User: The target is the UPF0352 protein KUL10_00180 from Alteromonadaceae, possibly just one domain of it, and the binder is a nanobody. What chemical problem does this site pose?

Target: MPQQSKYSDESFENLMQDVIVALEKHNAGTDLSLMVLGNVVTNIFANQVAPQNREAMIEKFCEILKRSTKGN

Starting nanobody: QVQLQESGGGLVQAGGSLRLSCAASGSTFGIVAMGWYRQAPGKEREQVAGINRGGGTNYADSVKGRFTISRDNDTVYLQMNSLKPEDTAVYYCAALSMEYLGPDDPNEYWGQGTQVTVSS

Computed backbone of the complex, before any changes:
């Protein structure tokens, strides 16, 4: 079951900024950034999402990613 | 959950301009993209313009150079210039969210629509 939101806009923005800063600190270009973030996302799905839900959640994640990046 | 409220539609003569607004409320931090769609009677709904969280924009070929999408926090705007009768449609605001990924959770939110009518 997905969770109800328990996060504020501020906490989300702070975490997102910290991730961006970490990539910048290491001078991560597109290649390194995608490699690292892809491995982090993979680990989350593999270890924190129940096996029976995993495929459906991955499909949604990928679909949203494709749709949200049109035109860049 | 996310709620979207459009405004700014109306009747305008060809060559005129309108500015649509869409205010998002509720749990909006998960929104990764917002955009505008339109549907004319008897036609399929089509994407008009989109804007992602990073500020990247996209447009349908039929509106490039005439329409501009922009965002200010949780409000998205569509500036429509040089309007043509074929732009007549109900315009819908849409938002795409990654907040919940369960199989039964909605990820796509829609406004009620606002009518745009362009007379000759």
């Amino acid at each position: 079951m997905p969770q109800q939101s328990k996060y504020s806009d501020e906490s989300f923005e702070n975490l997102m900024q910290d991730v961006i800063v970490a990539l910048e600190k290491h001078n991560a270009g597109t290649d390194l950034s995608l490699m690292v973030l892809g491995n982090v996302v993979t680990n989350i799905f593999a270890n924190q999402v129940a096996p029976q839900n995993r495929e459906a959640m991955i499909e949604k994640f990928c679909e949203i990613l494709k749709r949200s990046t049109k035109g860049n | 959950q996310v709620q979207l409220q459009e405004s700014g539609g109306g009747l305008v003569q060809a060559g005129g301009s309108l500015r649509l607004s869409c205010a998002a409320s509720g749990s909006t931090f998960g929104i990764v993209a917002m955009g505008w769609y339109r549907q004319a009677p008897g036609k399929e709904r089509e994407q008009v313009a989109g804007i992602n969280r990073g500020g990247g924009t996209n447009y349908a070929d039929s509106v490039k150079g005439r329409f501009t999408i922009s965002r200010d926090n949780d409000t998205v705007y569509l500036q429509m210039n040089s309007l043509k009768p074929e732009d007549t449609a109900v315009y819908y605001c849409a938002a795409l969210s990654m907040e919940y990924l369960g199989p039964d959770d909605p990820n796509e939110y829609w406004g009620q629509g606002t009518q745009v009518t362009v007379s000759s």

Reply: The site mixes oily and charged groups. The target's helices present F12, M57, F61 and I64 alongside D9, K60 and R67, so a binder has to cover nonpolar surface while leaving polar groups with partners or access to water. All structures and outcomes here come from computation, not measurement. Numbering runs sequentially along each chain, without an antibody scheme, and every substitution is in the binder. Each trial is compared with the working design, the best so far.

User: What happens with V32I, M98V and D105A?

Reply: Computed binding goes down. Originally, V32 in CDR1 rests against target S68. In CDR3, M98 covers target F61, I64 and L65, and the D105 backbone hydrogen-bonds to target K60. The variant cannot be placed reliably, and no single substitution can be blamed.

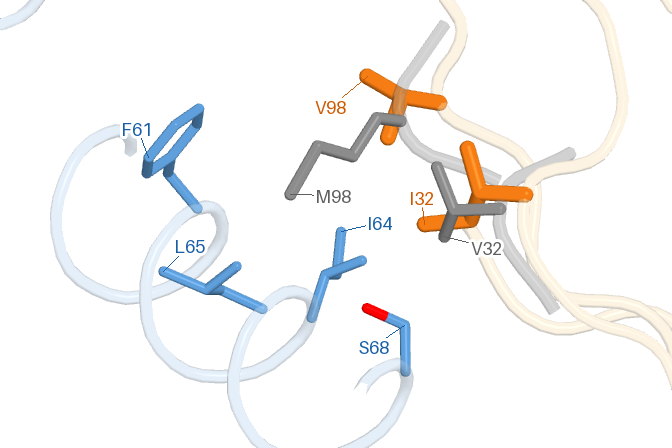
M98V and V32I are laid onto the earlier pose near target F61, I64, L65 and S68, with old side chains gray, new ones orange and target residues blue. Only one of the repeated predictions is pictured each time, with dashes for its possible hydrogen bonds; a bond that most other predictions lack is treated as absent in the text.

User: And M98F alone?

Reply: The modelled interaction is about unchanged, so methionine stays. Phenylalanine meets the same target residues, F61, I64 and L65, suggesting that this patch accepts either large hydrophobic side chain.

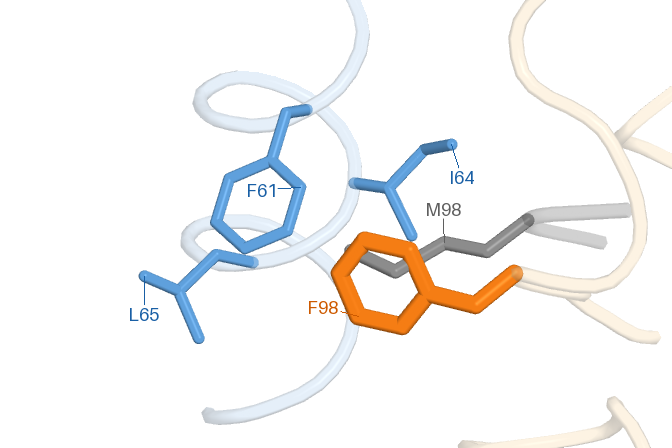
M98F is shown beside target F61, I64 and L65.

User: What about L96V with S97R, both in CDR3?

Reply: The pair is expected to hurt. L96 lies against target I64 and R67, while S97 only grazes I64. Shortening the leucine or adding a bulky charge could disturb that fit, but the new contacts are too uncertain to tell.

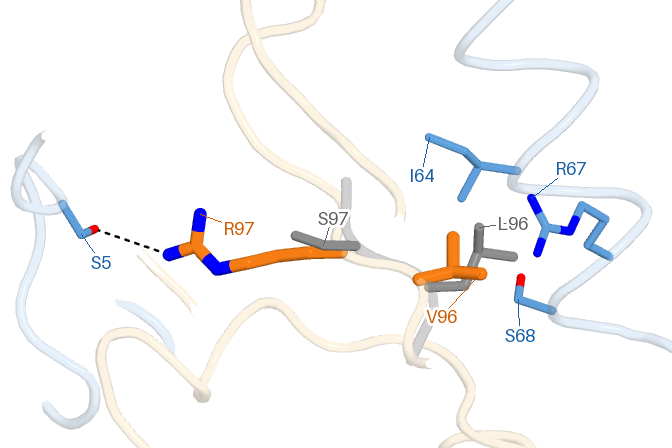
L96V and S97R appear with target S5, I64, R67 and S68.

User: How do D104Y and E108D fare?

Reply: Computed binding goes up, and both enter the working design. In CDR3, position 104 has no consistent target contact before or after, and D108 keeps the salt bridge to target R67. Elsewhere, binder F29 gains contact with target D9, and binder M98 loses target L65. These contacts do not clearly explain the gain.

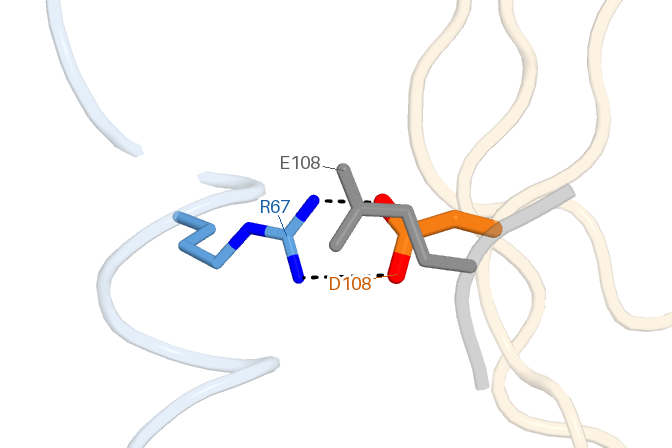
E108D is shown with target R67.

User: What does G30F do in CDR1?

Reply: The modelled interaction gets weaker, so glycine stays. G30 has no regular partner, whereas phenylalanine reaches target F12. That contact may come at a cost, such as crowding or strain in the loop.

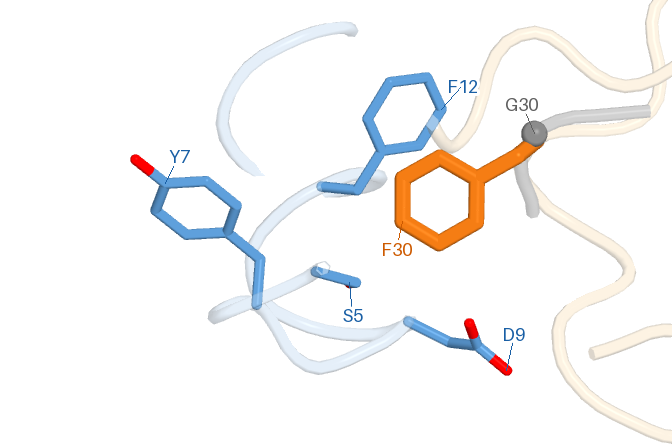
G30F appears near target S5, Y7, D9 and F12.

User: Suppose the trial combines T28R, F29S and S97V.

Reply: Together they are expected to help, and all three carry forward. F29 lay against target Y7, D9 and F12; serine keeps the F12 contact and hydrogen-bonds to D9 through both side chain and backbone. Binder position 28, previously unengaged, adds a backbone bond to that aspartate. V97, like serine, only brushes target I64. Binder M98 regains target L65, while binder N58 loses its bond to the target K70 backbone. The bonding around D9 is a plausible benefit, but this trial cannot divide the credit.

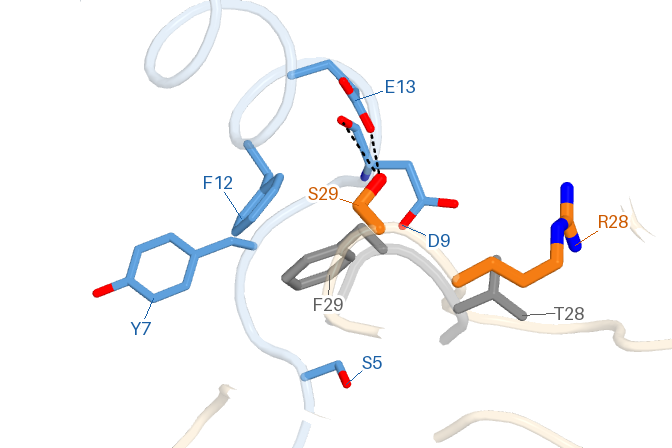
F29S and T28R are shown near target Y7, D9, F12 and E13.

User: What if D108E restores the glutamate?

Reply: Computed binding drops, and D108 stays. Both acids form a salt bridge with target R67, and glutamate also lies against it. The shorter aspartate may hold that pairing with better geometry or less loss of flexibility.

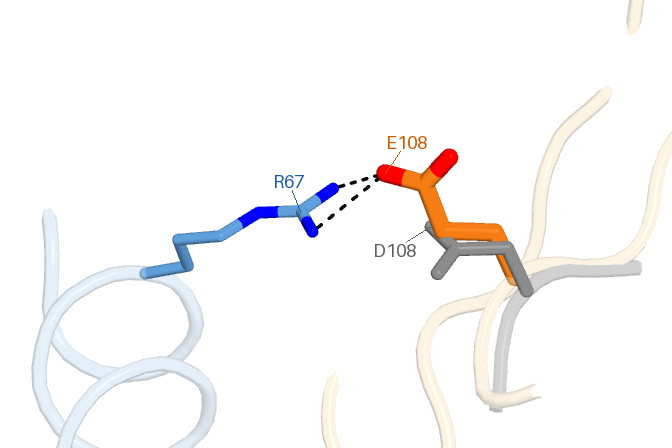
D108E appears beside target R67.

User: How about S29K, E99Y and N107Y?

Reply: The modelled interaction gets much weaker. K29 touches target D9 and F12 but lacks serine's hydrogen bonds. In CDR3, position 99 loses its faint contact with target S5. Y107 lies along target K60, E63 and I64 without asparagine's hydrogen bond to K60, and binder L101 loses target M57 and F61. Any of these losses could contribute, and none of the substitutions is kept.

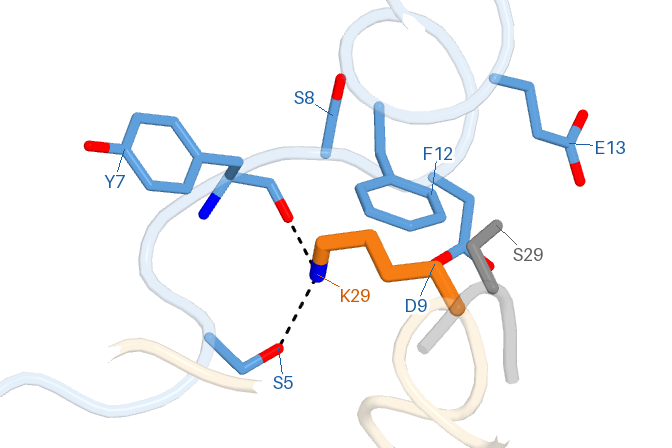
S29K is shown near target Y7, D9, F12 and E13.

User: What does N52G do in CDR2?

Reply: It is expected to hurt badly. N52 hydrogen-bonds to the backbone of target S68, and glycine has no side chain to do so. The variant has no dependable placement, consistent with losing an anchor.

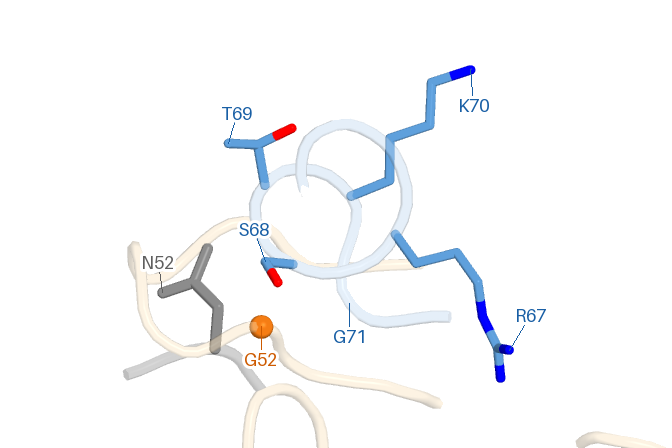
N52G appears with target residues R67 through G71.

User: And N52T?

Reply: Computed binding again falls sharply, so N52 stays. The pose is uncertain here too. Threonine can form hydrogen bonds, but it is shorter and branched, which suggests that reaching target S68 depends on asparagine's length and shape.

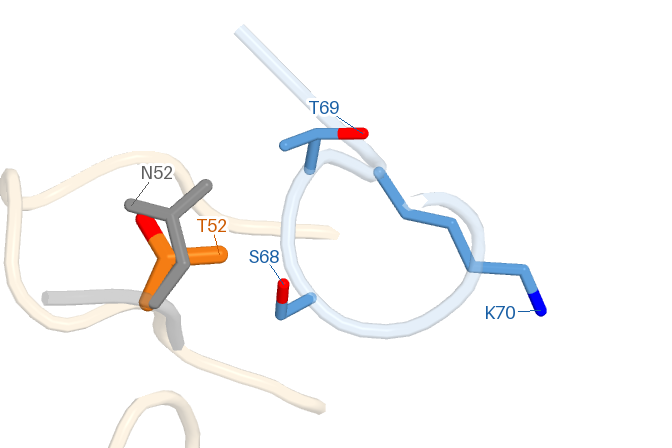
N52T is laid onto the earlier pose beside target S68, T69 and K70.

User: What about N58Y in the same loop?

Reply: The modelled interaction gets stronger, and Y58 joins the working design. Asparagine by now only skims target K70 and G71, while tyrosine settles against both. Its broad ring probably covers this target loop more fully.

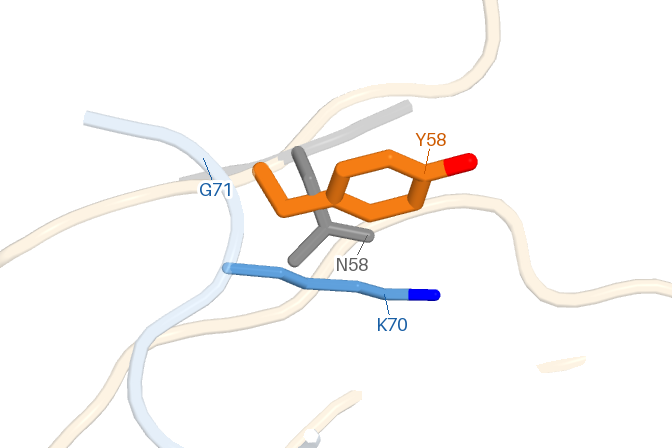
N58Y is shown with target K70 and G71.

User: How does L96Y fare?

Reply: Computed binding goes far down. Leucine fits against target I64, R67 and S68. A larger, rigid ring may not be accommodated there, though the variant's placement is too doubtful to show a clash.

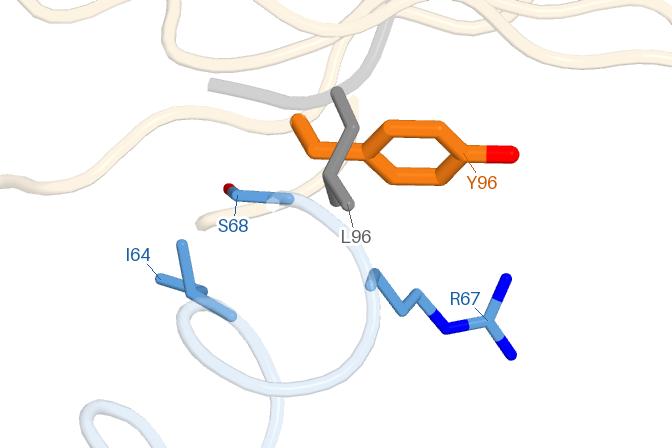
L96Y appears near target I64, R67 and S68.

User: And L96A together with D105M?

Reply: This pair is expected to hurt greatly, leaving the working design as it is. Alanine removes most of the side chain that meets target I64, R67 and S68. D105 bonds to target K60 through its backbone, which methionine could reposition. With no trustworthy pose and two substitutions, the cause remains open.

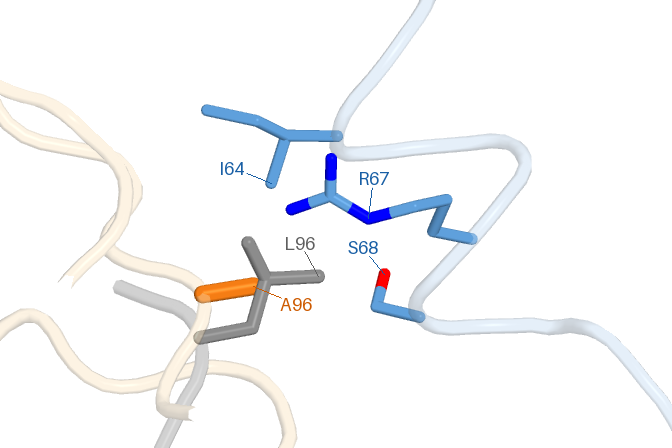
L96A is shown beside target I64, R67 and S68.

User: What happens with S29R?

Reply: The modelled interaction weakens, so serine remains. Arginine touches target Y7, D9 and F12, bonds to the Y7 backbone and keeps its own backbone bond to D9. Serine's side-chain bonds to D9 disappear, however. A small hydroxyl seems to suit this spot better than a long positive side chain, despite the nearby acid.

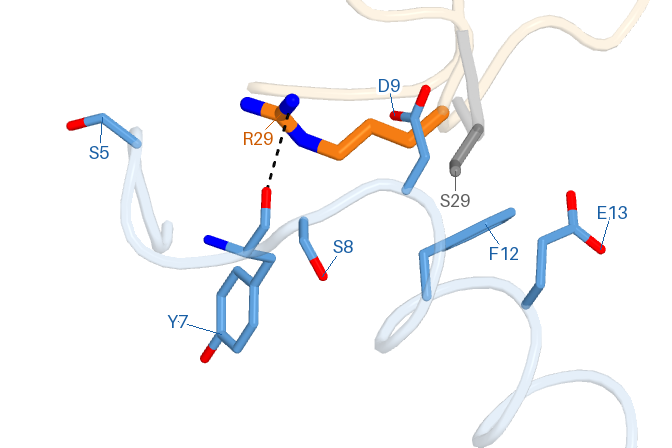
S29R appears near target Y7, D9, F12 and E13.

User: What does G30F do in the present working design?

Reply: This time computed binding goes up, and F30 is kept. Where glycine had no lasting contact, the ring meets target S5 and F12. Binder S29 gains contact and a hydrogen bond with target E13 but loses its backbone bond to D9, and binder M98 loses target L65. Replacing the neighbouring F29 with serine may have made room for the ring, although binder positions 28, 58 and 97 also differ from the earlier trial.

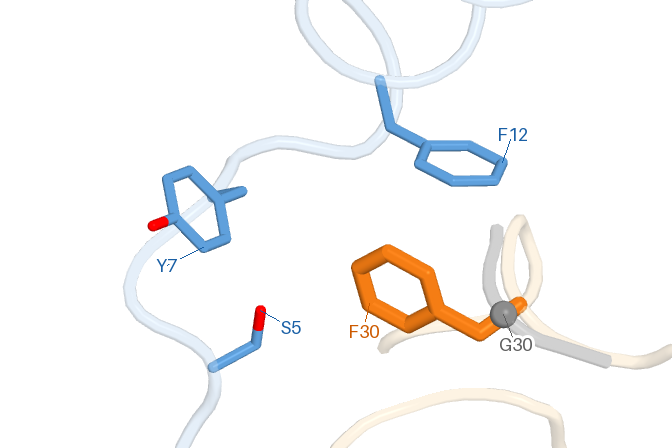
G30F is shown with target S5, Y7 and F12.

User: What if V97S brings back the serine?

Reply: The modelled interaction becomes far weaker, so V97 stays. Either residue hardly reaches target I64, so direct contact does not explain it. Elsewhere, binder L101 loses target M57, binder F30 shifts from target S5 to Y7, and binder E99 and N107 pick up packing against target S5 and K60, respectively. Valine may act indirectly by supporting the shape of CDR3.

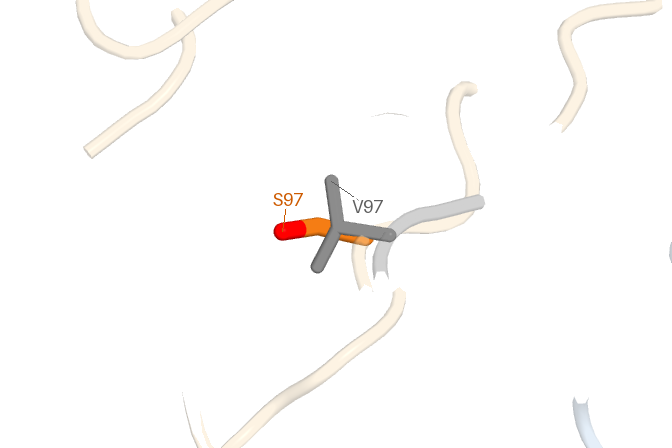
V97S is shown with no target residue close enough to draw.

User: How about Y58F with L96V?

Reply: These are expected to hurt, and neither is kept. F58 retains target K70 but loses G71, while V96 retains target R67 but loses I64 and S68. Binder N107 gains packing against target K60. Both smaller side chains give up contacts, so either could be responsible.

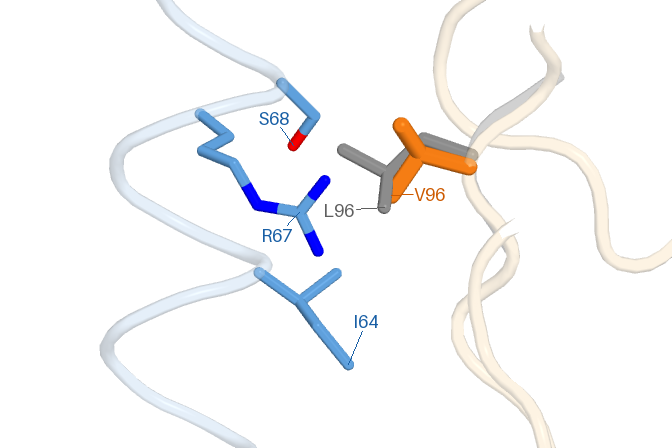
L96V appears beside target I64, R67 and S68.

User: Which design comes out best overall?

Reply: It carries T28R, F29S, G30F, N58Y, S97V, D104Y and E108D. Its computed binding is far above that of the start, and its predicted interface has moderate confidence.

Final nanobody: QVQLQESGGGLVQAGGSLRLSCAASGSRSFIVAMGWYRQAPGKEREQVAGINRGGGTYYADSVKGRFTISRDNDTVYLQMNSLKPEDTAVYYCAALVMEYLGPYDPNDYWGQGTQVTVSS

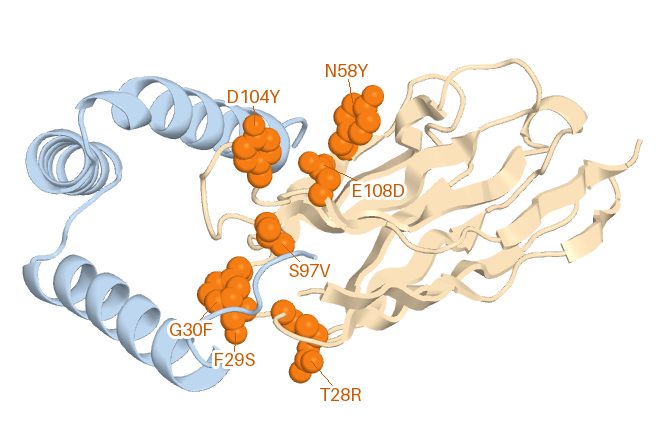
The whole complex shows the target in pale blue and the binder in pale orange, with side chains that differ from the start as orange spheres.

User: What does this target want from a binder?

Reply: The predictions favor a hydrophobic CDR3 surface over target M57, F61 and I64, made of L96, L101 and methionine or phenylalanine at 98, with V97 apparently in support. Polar contacts surround it: binder N52 bonds to the target S68 backbone, binder D108 pairs with target R67, and binder N107 and the backbones of G102 and D105 hold target K60. At the edges, they favor tyrosine at 58 against target K70 and G71, and a small hydrogen-bonding serine at 29 facing target D9 and E13. Phenylalanine at 30, over target F12, is favored only in the later background that includes S29.

They argue against long basic residues at 29, glycine or threonine at 52, tyrosine at 96, serine at 97 and glutamate at 108. Smaller residues at 96 also look unfavorable, though they appear only in combination with other substitutions.